# Editing a minibinder against a zinc-binding protein

The target was a zinc-binding protein: MPYKLLIFTCYGGCAMGVAASKACIRLWEENVGEVKIGCLPAVIVPWKLNEIKKSEKRILIDACGVQCGKKLIEREGMPVDRYIELTSELGVRKAKQLPSKALEEQVYRVIQKEVGALLGGNLLEEEKKEAV

The starting binder was: SLGYDVKAIVDIAMNMPDHKFDLFMHRVMLDYSEHVHEMLLNDDDPDGDEGAEMMFNFHEQIMDEMRKKLQ

Folding the sequences together gives this model.
């Protein structure tokens, strides 16, 4: 069965990239069977790219304005349904140290919200209609 | 590559079942990222651009090795 959501993240060499990768593992563990972590280098492997394209949705998370993931997918032709860049989303500057626990949680909550929307975006909209 | 054997990493990854491949590569990339952090800890690079370049180059090295494996 294709997954509902593939998550591709930057590992970054910075606090934000480490936090993003940790958040993605948490979300994969929390959503087994619906979410899978993808591998960006795999885009050049034909059968892996085919599997990526067959998933319902793909999200790419870059940790900073260098946008390494975005550059790579645009060059290699990998489709994405949602793109976020965490420093812009959080209004913060990246740092090279390992992330604090507070930063890890902040990043997790941002990514969790995006993942939740992609997994149940239509469901969320329907819930709002029913509650009104 | 910071002493990482990219050929061995790719050989292992390409022989794994598909469901294990992505998790393995994720852990390799995270481990490499942490090594980059340790190497650059005292460098004056507040924006982390050198770290980002090292990570991008590691992706490229892996992709180049995967291309060789596919020939």
């Amino acid at each position: 069965m294709p997954y509902k959501l593939l998550i591709f993240t930057c590992y970054g060499g910075c606090a934000m990239g480490v936090a993003a990768s940790k958040a993605c593992i948490r979300l994969w563990e929390e959503n087994v069977g619906e979410v899978k972590i993808g591998c960006l280098p795999a885009v050049i492997v034909p059968w892996k790219l085919n599997e990526i394209k067959k998933s319902e949705k793909r999200i790419l998370i870059d940790a900073c304005g260098v946008q390494c993931g975005k550059k790579l997918i645009e060059r290699e032709g990998m489709p994405v349904d949602r793109y976020i860049e965490l420093t812009s989303e959080l209004g913060v500057r990246k740092a090279k140290q390992l992330p604090s626990k507070a930063l890890e949680e902040q990043v997790y909550r941002v990514i969790q919200k995006e993942v939740g929307a992609l997994l149940g975006g239509n469901l969320l909209e329907e819930e709002k209609k029913e509650a009104v | 590559s910071l002493g990482y054997d990219v050929k061995a990493i790719v050989d292992i990854a390409m022989n794994m079942p598909d469901h294990k491949f992505d998790l393995f590569m994720h852990r390799v990339m995270l481990d490499y990222s942490e090594h980059v952090h340790e190497m650059l800890l005292n460098d004056d690079d507040p924006d982390g651009d050198e770290g980002a370049e090292m990570m991008f180059n590691f992706h490229e090295q892996i992709m180049d090795e995967m291309r060789k494996k596919l020939q």

Every structure and outcome here came from prediction, and no binding was measured.

## Round 1: Asp18 to Ser, Leu41 to Ala

We began with the binder's Asp18, in helix 2, which paired with target Lys48 but sat near the like-charged Glu51. Its loop residue Leu41 made a backbone hydrogen bond to target Lys96.

The pair scored above the start and became the running best. Ser18 hydrogen-bonded to both Lys48 and Glu51, while Ala41 kept the backbone bond. Relieving repulsion may have helped, though neither edit was tested alone.

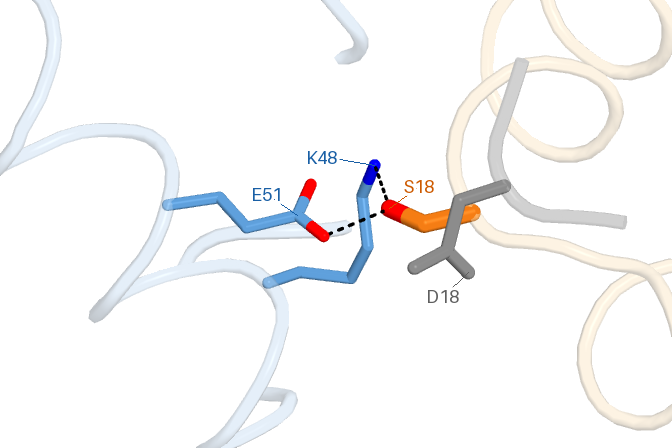
Asp18 to Ser beside Lys48 and Glu51, with the old side chain gray, the new one orange and target residues blue. Throughout, dashed lines are the polar contacts of just the one model drawn; the text follows the consensus of the predictions, so the two can differ.

## Round 2: Ile62 to Asp

The binder's Ile62, in helix 3, rested against target Pro41.

This variant scored far below the running best. No reliable complex emerged, probably because burying a charge against a nonpolar ring is costly.

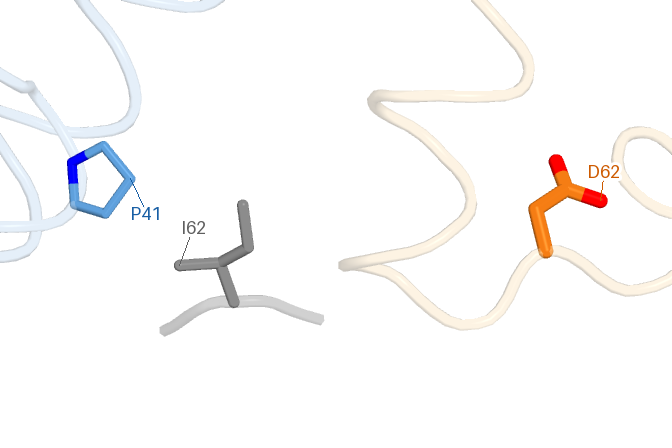
Ile62 to Asp near target Pro41, overlaid on the earlier pose.

## Round 3: Phe21 to Glu, Pro46 to Gln

In helix 2, the binder's Phe21 lay against target Cys39, Ala42 and Lys48. Its loop residue Pro46 shared a backbone hydrogen bond with target Lys96.

These edits were expected to hurt badly, and the binder's placement became uncertain. Losing aromatic packing or loosening the loop could each have been responsible.

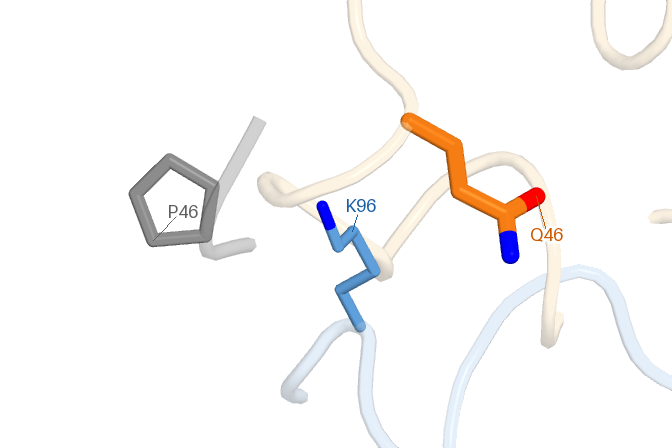
Pro46 to Gln near target Lys96, overlaid on the earlier pose.

## Round 4: Asp47 to Ala, Met55 to Ile

The binder's loop residue Asp47 only grazed target Cys14 and the stretch from Arg93 to Lys96. Met55, in helix 3, touched target Tyr11.

The result fell below the running best. Ala47 made a backbone bond to Lys94 and Ile55 reached target Gly12 and Gly13 too, but binder Ala41 and Phe56 lost contacts. Those losses may have outweighed the gains.

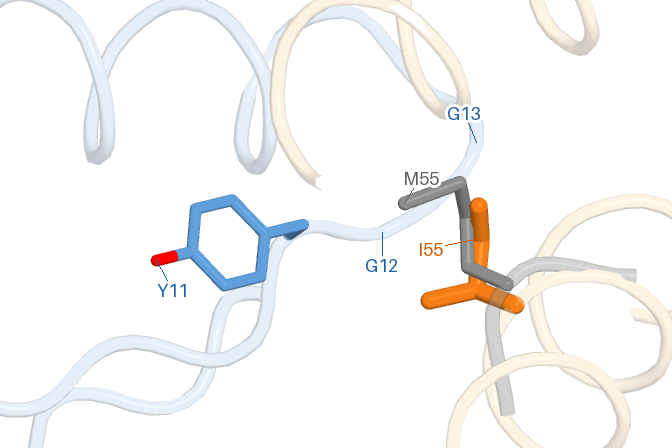
Met55 to Ile beside target Tyr11, Gly12 and Gly13.

## Round 5: Asp22 to Met

Back in helix 2, the binder's Asp22 formed salt bridges with target Lys36 and Lys48, close to Glu51.

Methionine scored far below aspartate. It leaned on target Gly38 and Cys39, which apparently could not replace two charge pairs.

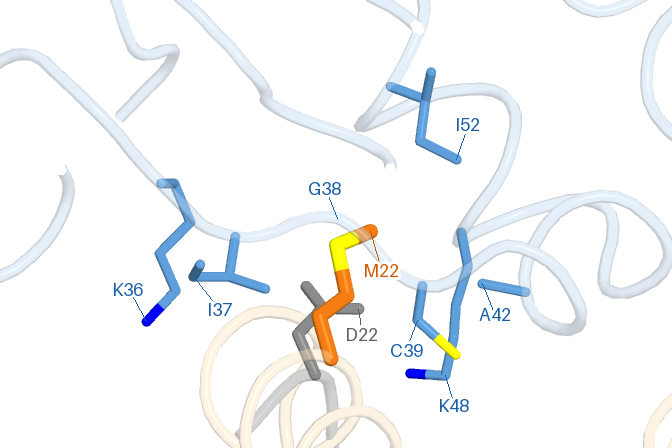
Asp22 to Met, with target Lys36, Gly38, Cys39 and Lys48.

## Round 6: Leu30 to Val, Ser33 to Ala

Both of these helix 2 residues met target Tyr11: Leu30 through packing, Ser33 through a hydrogen bond to its backbone.

The variant scored about level, so the running best stayed. Val30 still touched Tyr11 and Ala33 settled against target Gly12, suggesting that the serine's bond was dispensable here.

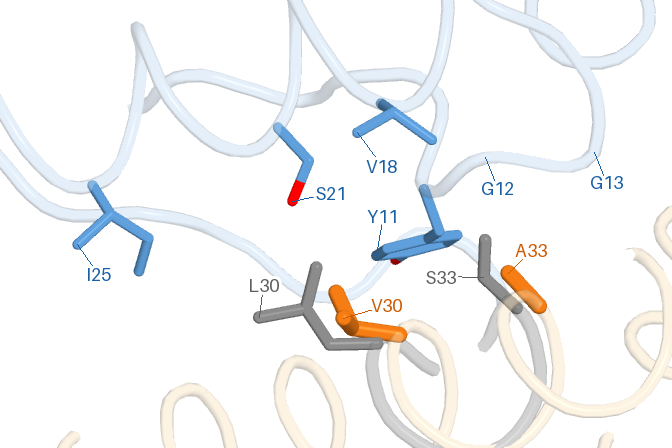
Leu30 to Val and Ser33 to Ala around target Tyr11 and Gly12.

## Round 7: Met14 to Phe, Met55 to Ile

The binder's Met14, in helix 1, covered target Val45 and Trp47, while Met55 touched target Tyr11.

Together the edits were expected to hurt. Phe14 kept only Val45, Ile55 shifted to target Gly12, and binder Phe56 lost target Leu72, as in round 4. That repetition cast suspicion on the branched isoleucine without isolating it.

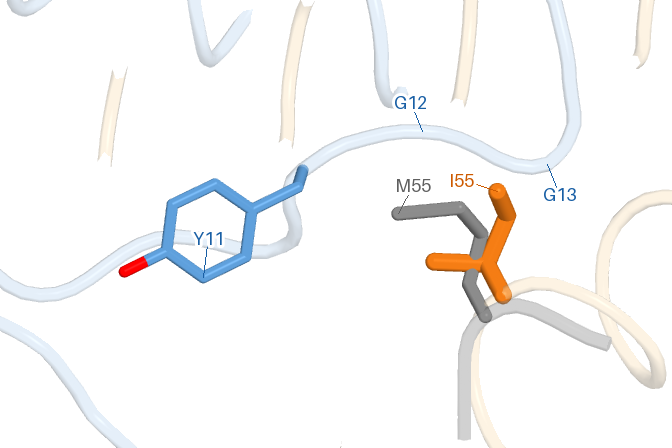
Met55 to Ile near target Tyr11, Gly12 and Gly13.

## Round 8: Asp22 to Glu

This edit lengthened the binder's acid that bridged target Lys36 and Lys48.

It was expected to make little difference and was not kept. Glu22 preserved both salt bridges, so charge seemed to matter more than length.

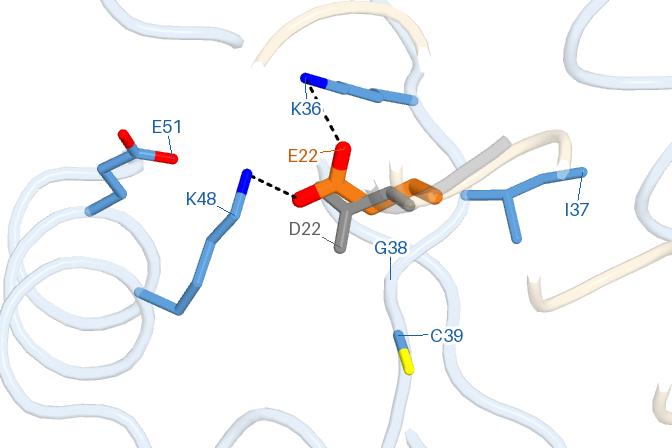
Asp22 to Glu, with target Lys36, Lys48 and Glu51.

## Round 9: Asp22 to Val

The same aspartate, paired with the target's two lysines, now became a small, branched residue.

Valine scored below the running best. It touched target Ile37 but formed neither bridge. Both nonpolar replacements had lost ground while glutamate held it, pointing to a need for negative charge.

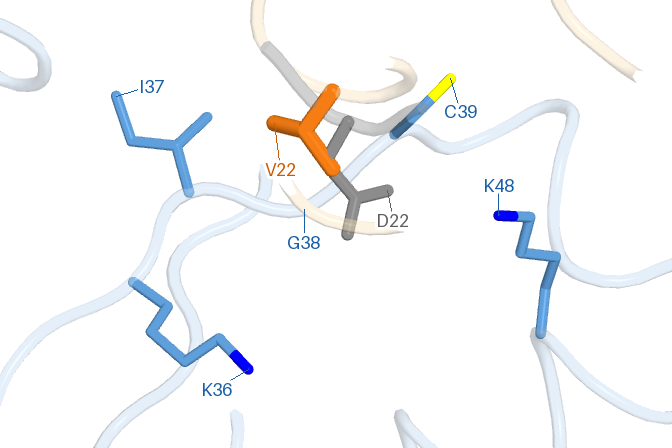
Asp22 to Val, with target Lys36, Ile37 and Lys48.

## Round 10: Asp43 to Ser, Glu60 to Lys

The binder's loop residue Asp43 bonded through its backbone to target Lys96. In helix 3, Glu60 formed a salt bridge with target Arg75.

The combination was expected to help, and both edits were carried forward. Ser43 kept the backbone bond, and Lys60 lay against target Leu72. Binder Phe56 also gained target Lys71, and binder Arg67 regained target Ile44 while moving clear of the like-charged Arg75. Better packing may have repaid the lost bridge, but neither edit could be credited alone.

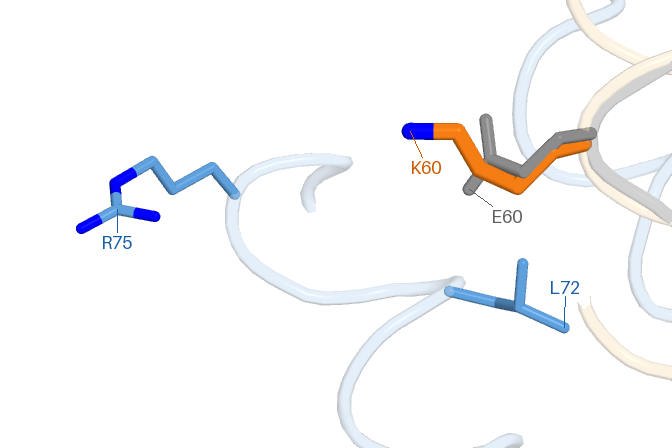
Glu60 to Lys beside target Leu72 and Arg75.

## Round 11: Phe21 to Gln, Asp47 to Tyr

The binder's Phe21 sat on target Cys39, Ala42 and Lys48, and its Asp47 now rested on target Lys94.

This pair came in below the running best. Tyr47 touched target Arg93 and Lys94, but Gln21 merely brushed Lys48. Losing the phenylalanine's packing was a plausible cause, consistent with round 3, though both rounds included another edit.

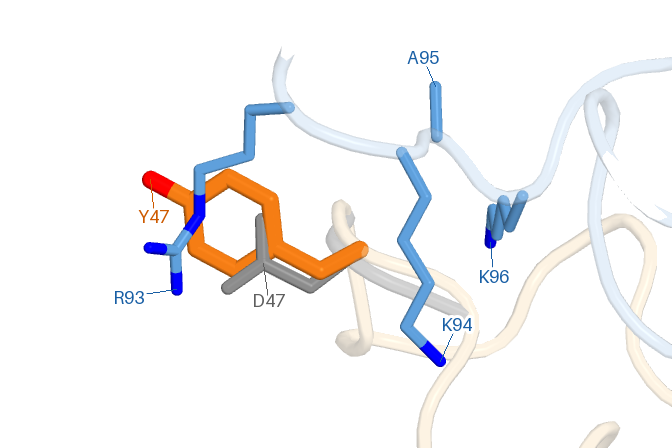
Asp47 to Tyr beside target Arg93 through Lys96.

## Round 12: Met66 to Gln

In helix 3, the binder's Met66 nestled against target Pro41 and Ile44.

Glutamine was expected to hurt severely, and no dependable binding arrangement was found. Despite its similar size, its polar amide probably suited this greasy patch poorly.

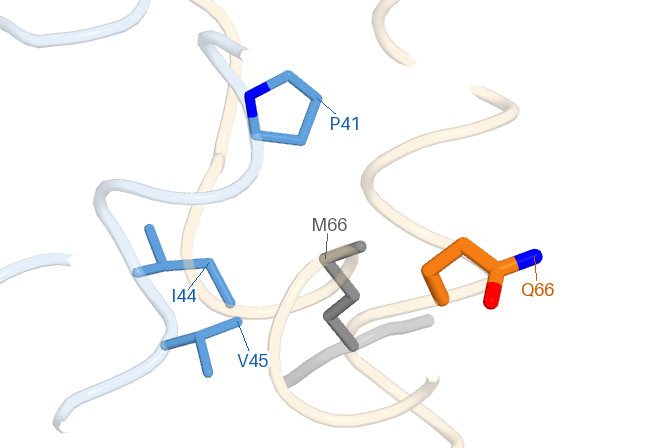
Met66 to Gln near target Pro41, Ile44 and Val45, overlaid on the earlier pose.

## Round 13: Phe56 to Tyr, Ile62 to Trp

Along helix 3, the binder's Phe56 touched target Cys68, Lys71 and Leu72, and Ile62 touched target Pro41.

The variant scored far below the running best. Tyr56 lost Lys71, Trp62 stayed on Pro41, and binder Ser18, Phe21 and Lys60 each lost a contact. Added bulk from either edit may have disturbed the wider fit.

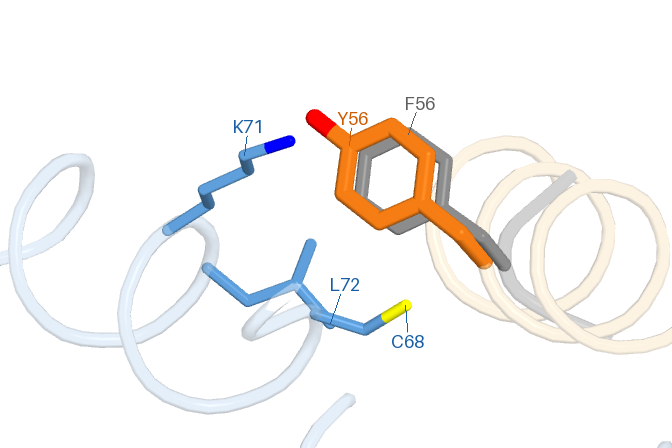
Phe56 to Tyr beside target Cys68, Lys71 and Leu72.

## Round 14: Asn42 to Asp, Met55 to Leu

The binder's loop residue Asn42 hardly reached target Lys96, and Met55 by now only skimmed target Tyr11, Gly12 and Gly13.

The pair scored about even with the running best and was set aside. Both new residues stayed equally marginal, which likely explained the indifference.

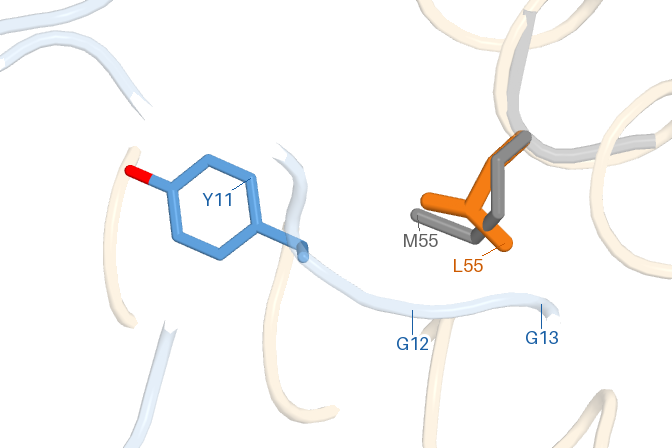
Met55 to Leu near target Tyr11, Gly12 and Gly13.

## Round 15: His19 to Asp

The binder's His19, in helix 2, made only glancing contact with target Lys36.

Aspartate scored above histidine and joined the running best. It formed a salt bridge with Lys36, the likely source of the gain, giving that lysine a second acidic partner alongside binder Asp22.

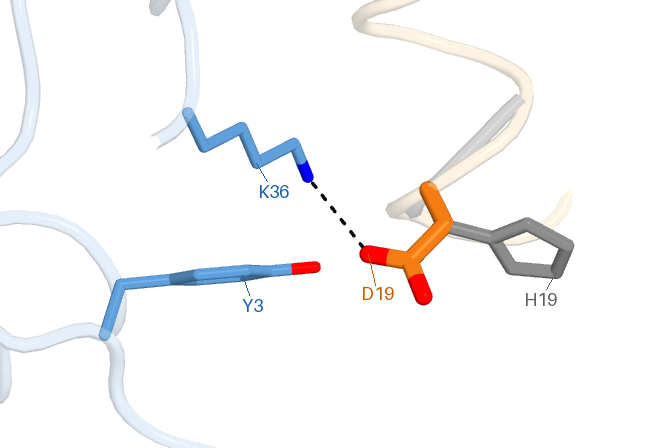
His19 to Asp beside target Tyr3 and Lys36.

## Round 16: Met63 to Ile, Arg67 to Thr

In helix 3, the binder's Met63 spanned target Pro41, Ile44 and Leu72. Its Arg67 touched Ile44 and paired with target Glu76.

These edits were expected to hurt greatly, and the model could not place the binder with confidence. Shorter, branched side chains may have lost reach or weakened the helix, and threonine could not make the salt bridge.

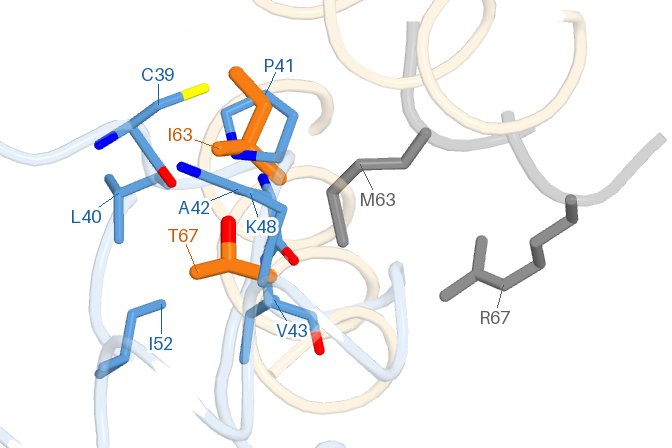
Met63 to Ile and Arg67 to Thr, with target Leu40, Pro41 and Ala42, overlaid on the earlier pose.

## The resulting design

The overall best came from round 15 and scored far above the start, with a confidently predicted interface. It carried Asp18 to Ser, His19 to Asp, Leu41 to Ala, Asp43 to Ser and Glu60 to Lys.

Its sequence was: SLGYDVKAIVDIAMNMPSDKFDLFMHRVMLDYSEHVHEMLANSDDPDGDEGAEMMFNFHKQIMDEMRKKLQ

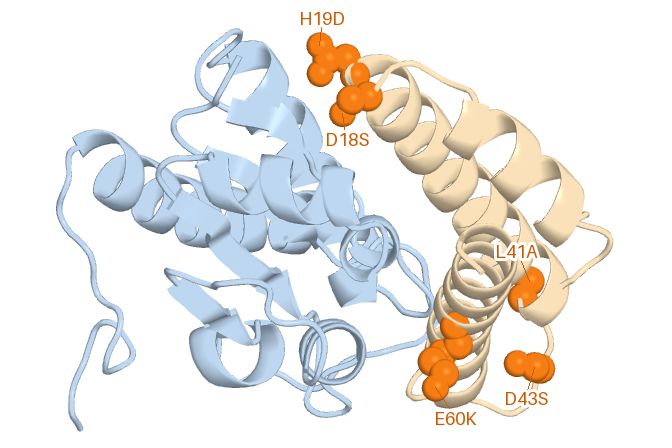
The final complex, with the target pale blue, the binder pale orange and changed side chains as orange spheres.

## What this target wanted

The predictions favored nonpolar side chains over the target's Pro41, Ile44, Val45 and Leu72, supplied by binder Phe56, Ile62, Met63, Met66 and Leu70. Binder Met14 and Phe21 extended that cover, His26 held target Tyr11, and the loop gripped target Lys96 through its backbone.

Around the target's Lys36, Lys48 and Glu51, they favored acids at binder positions 19 and 22 and, less certainly, a neutral hydrogen-bonding residue at 18.

The clearest things to avoid were a charge at binder position 62, a polar amide at 66 and a nonpolar residue at 22. Paired edits also cautioned against replacing Phe21, enlarging positions 56 and 62, or shortening 63 and 67.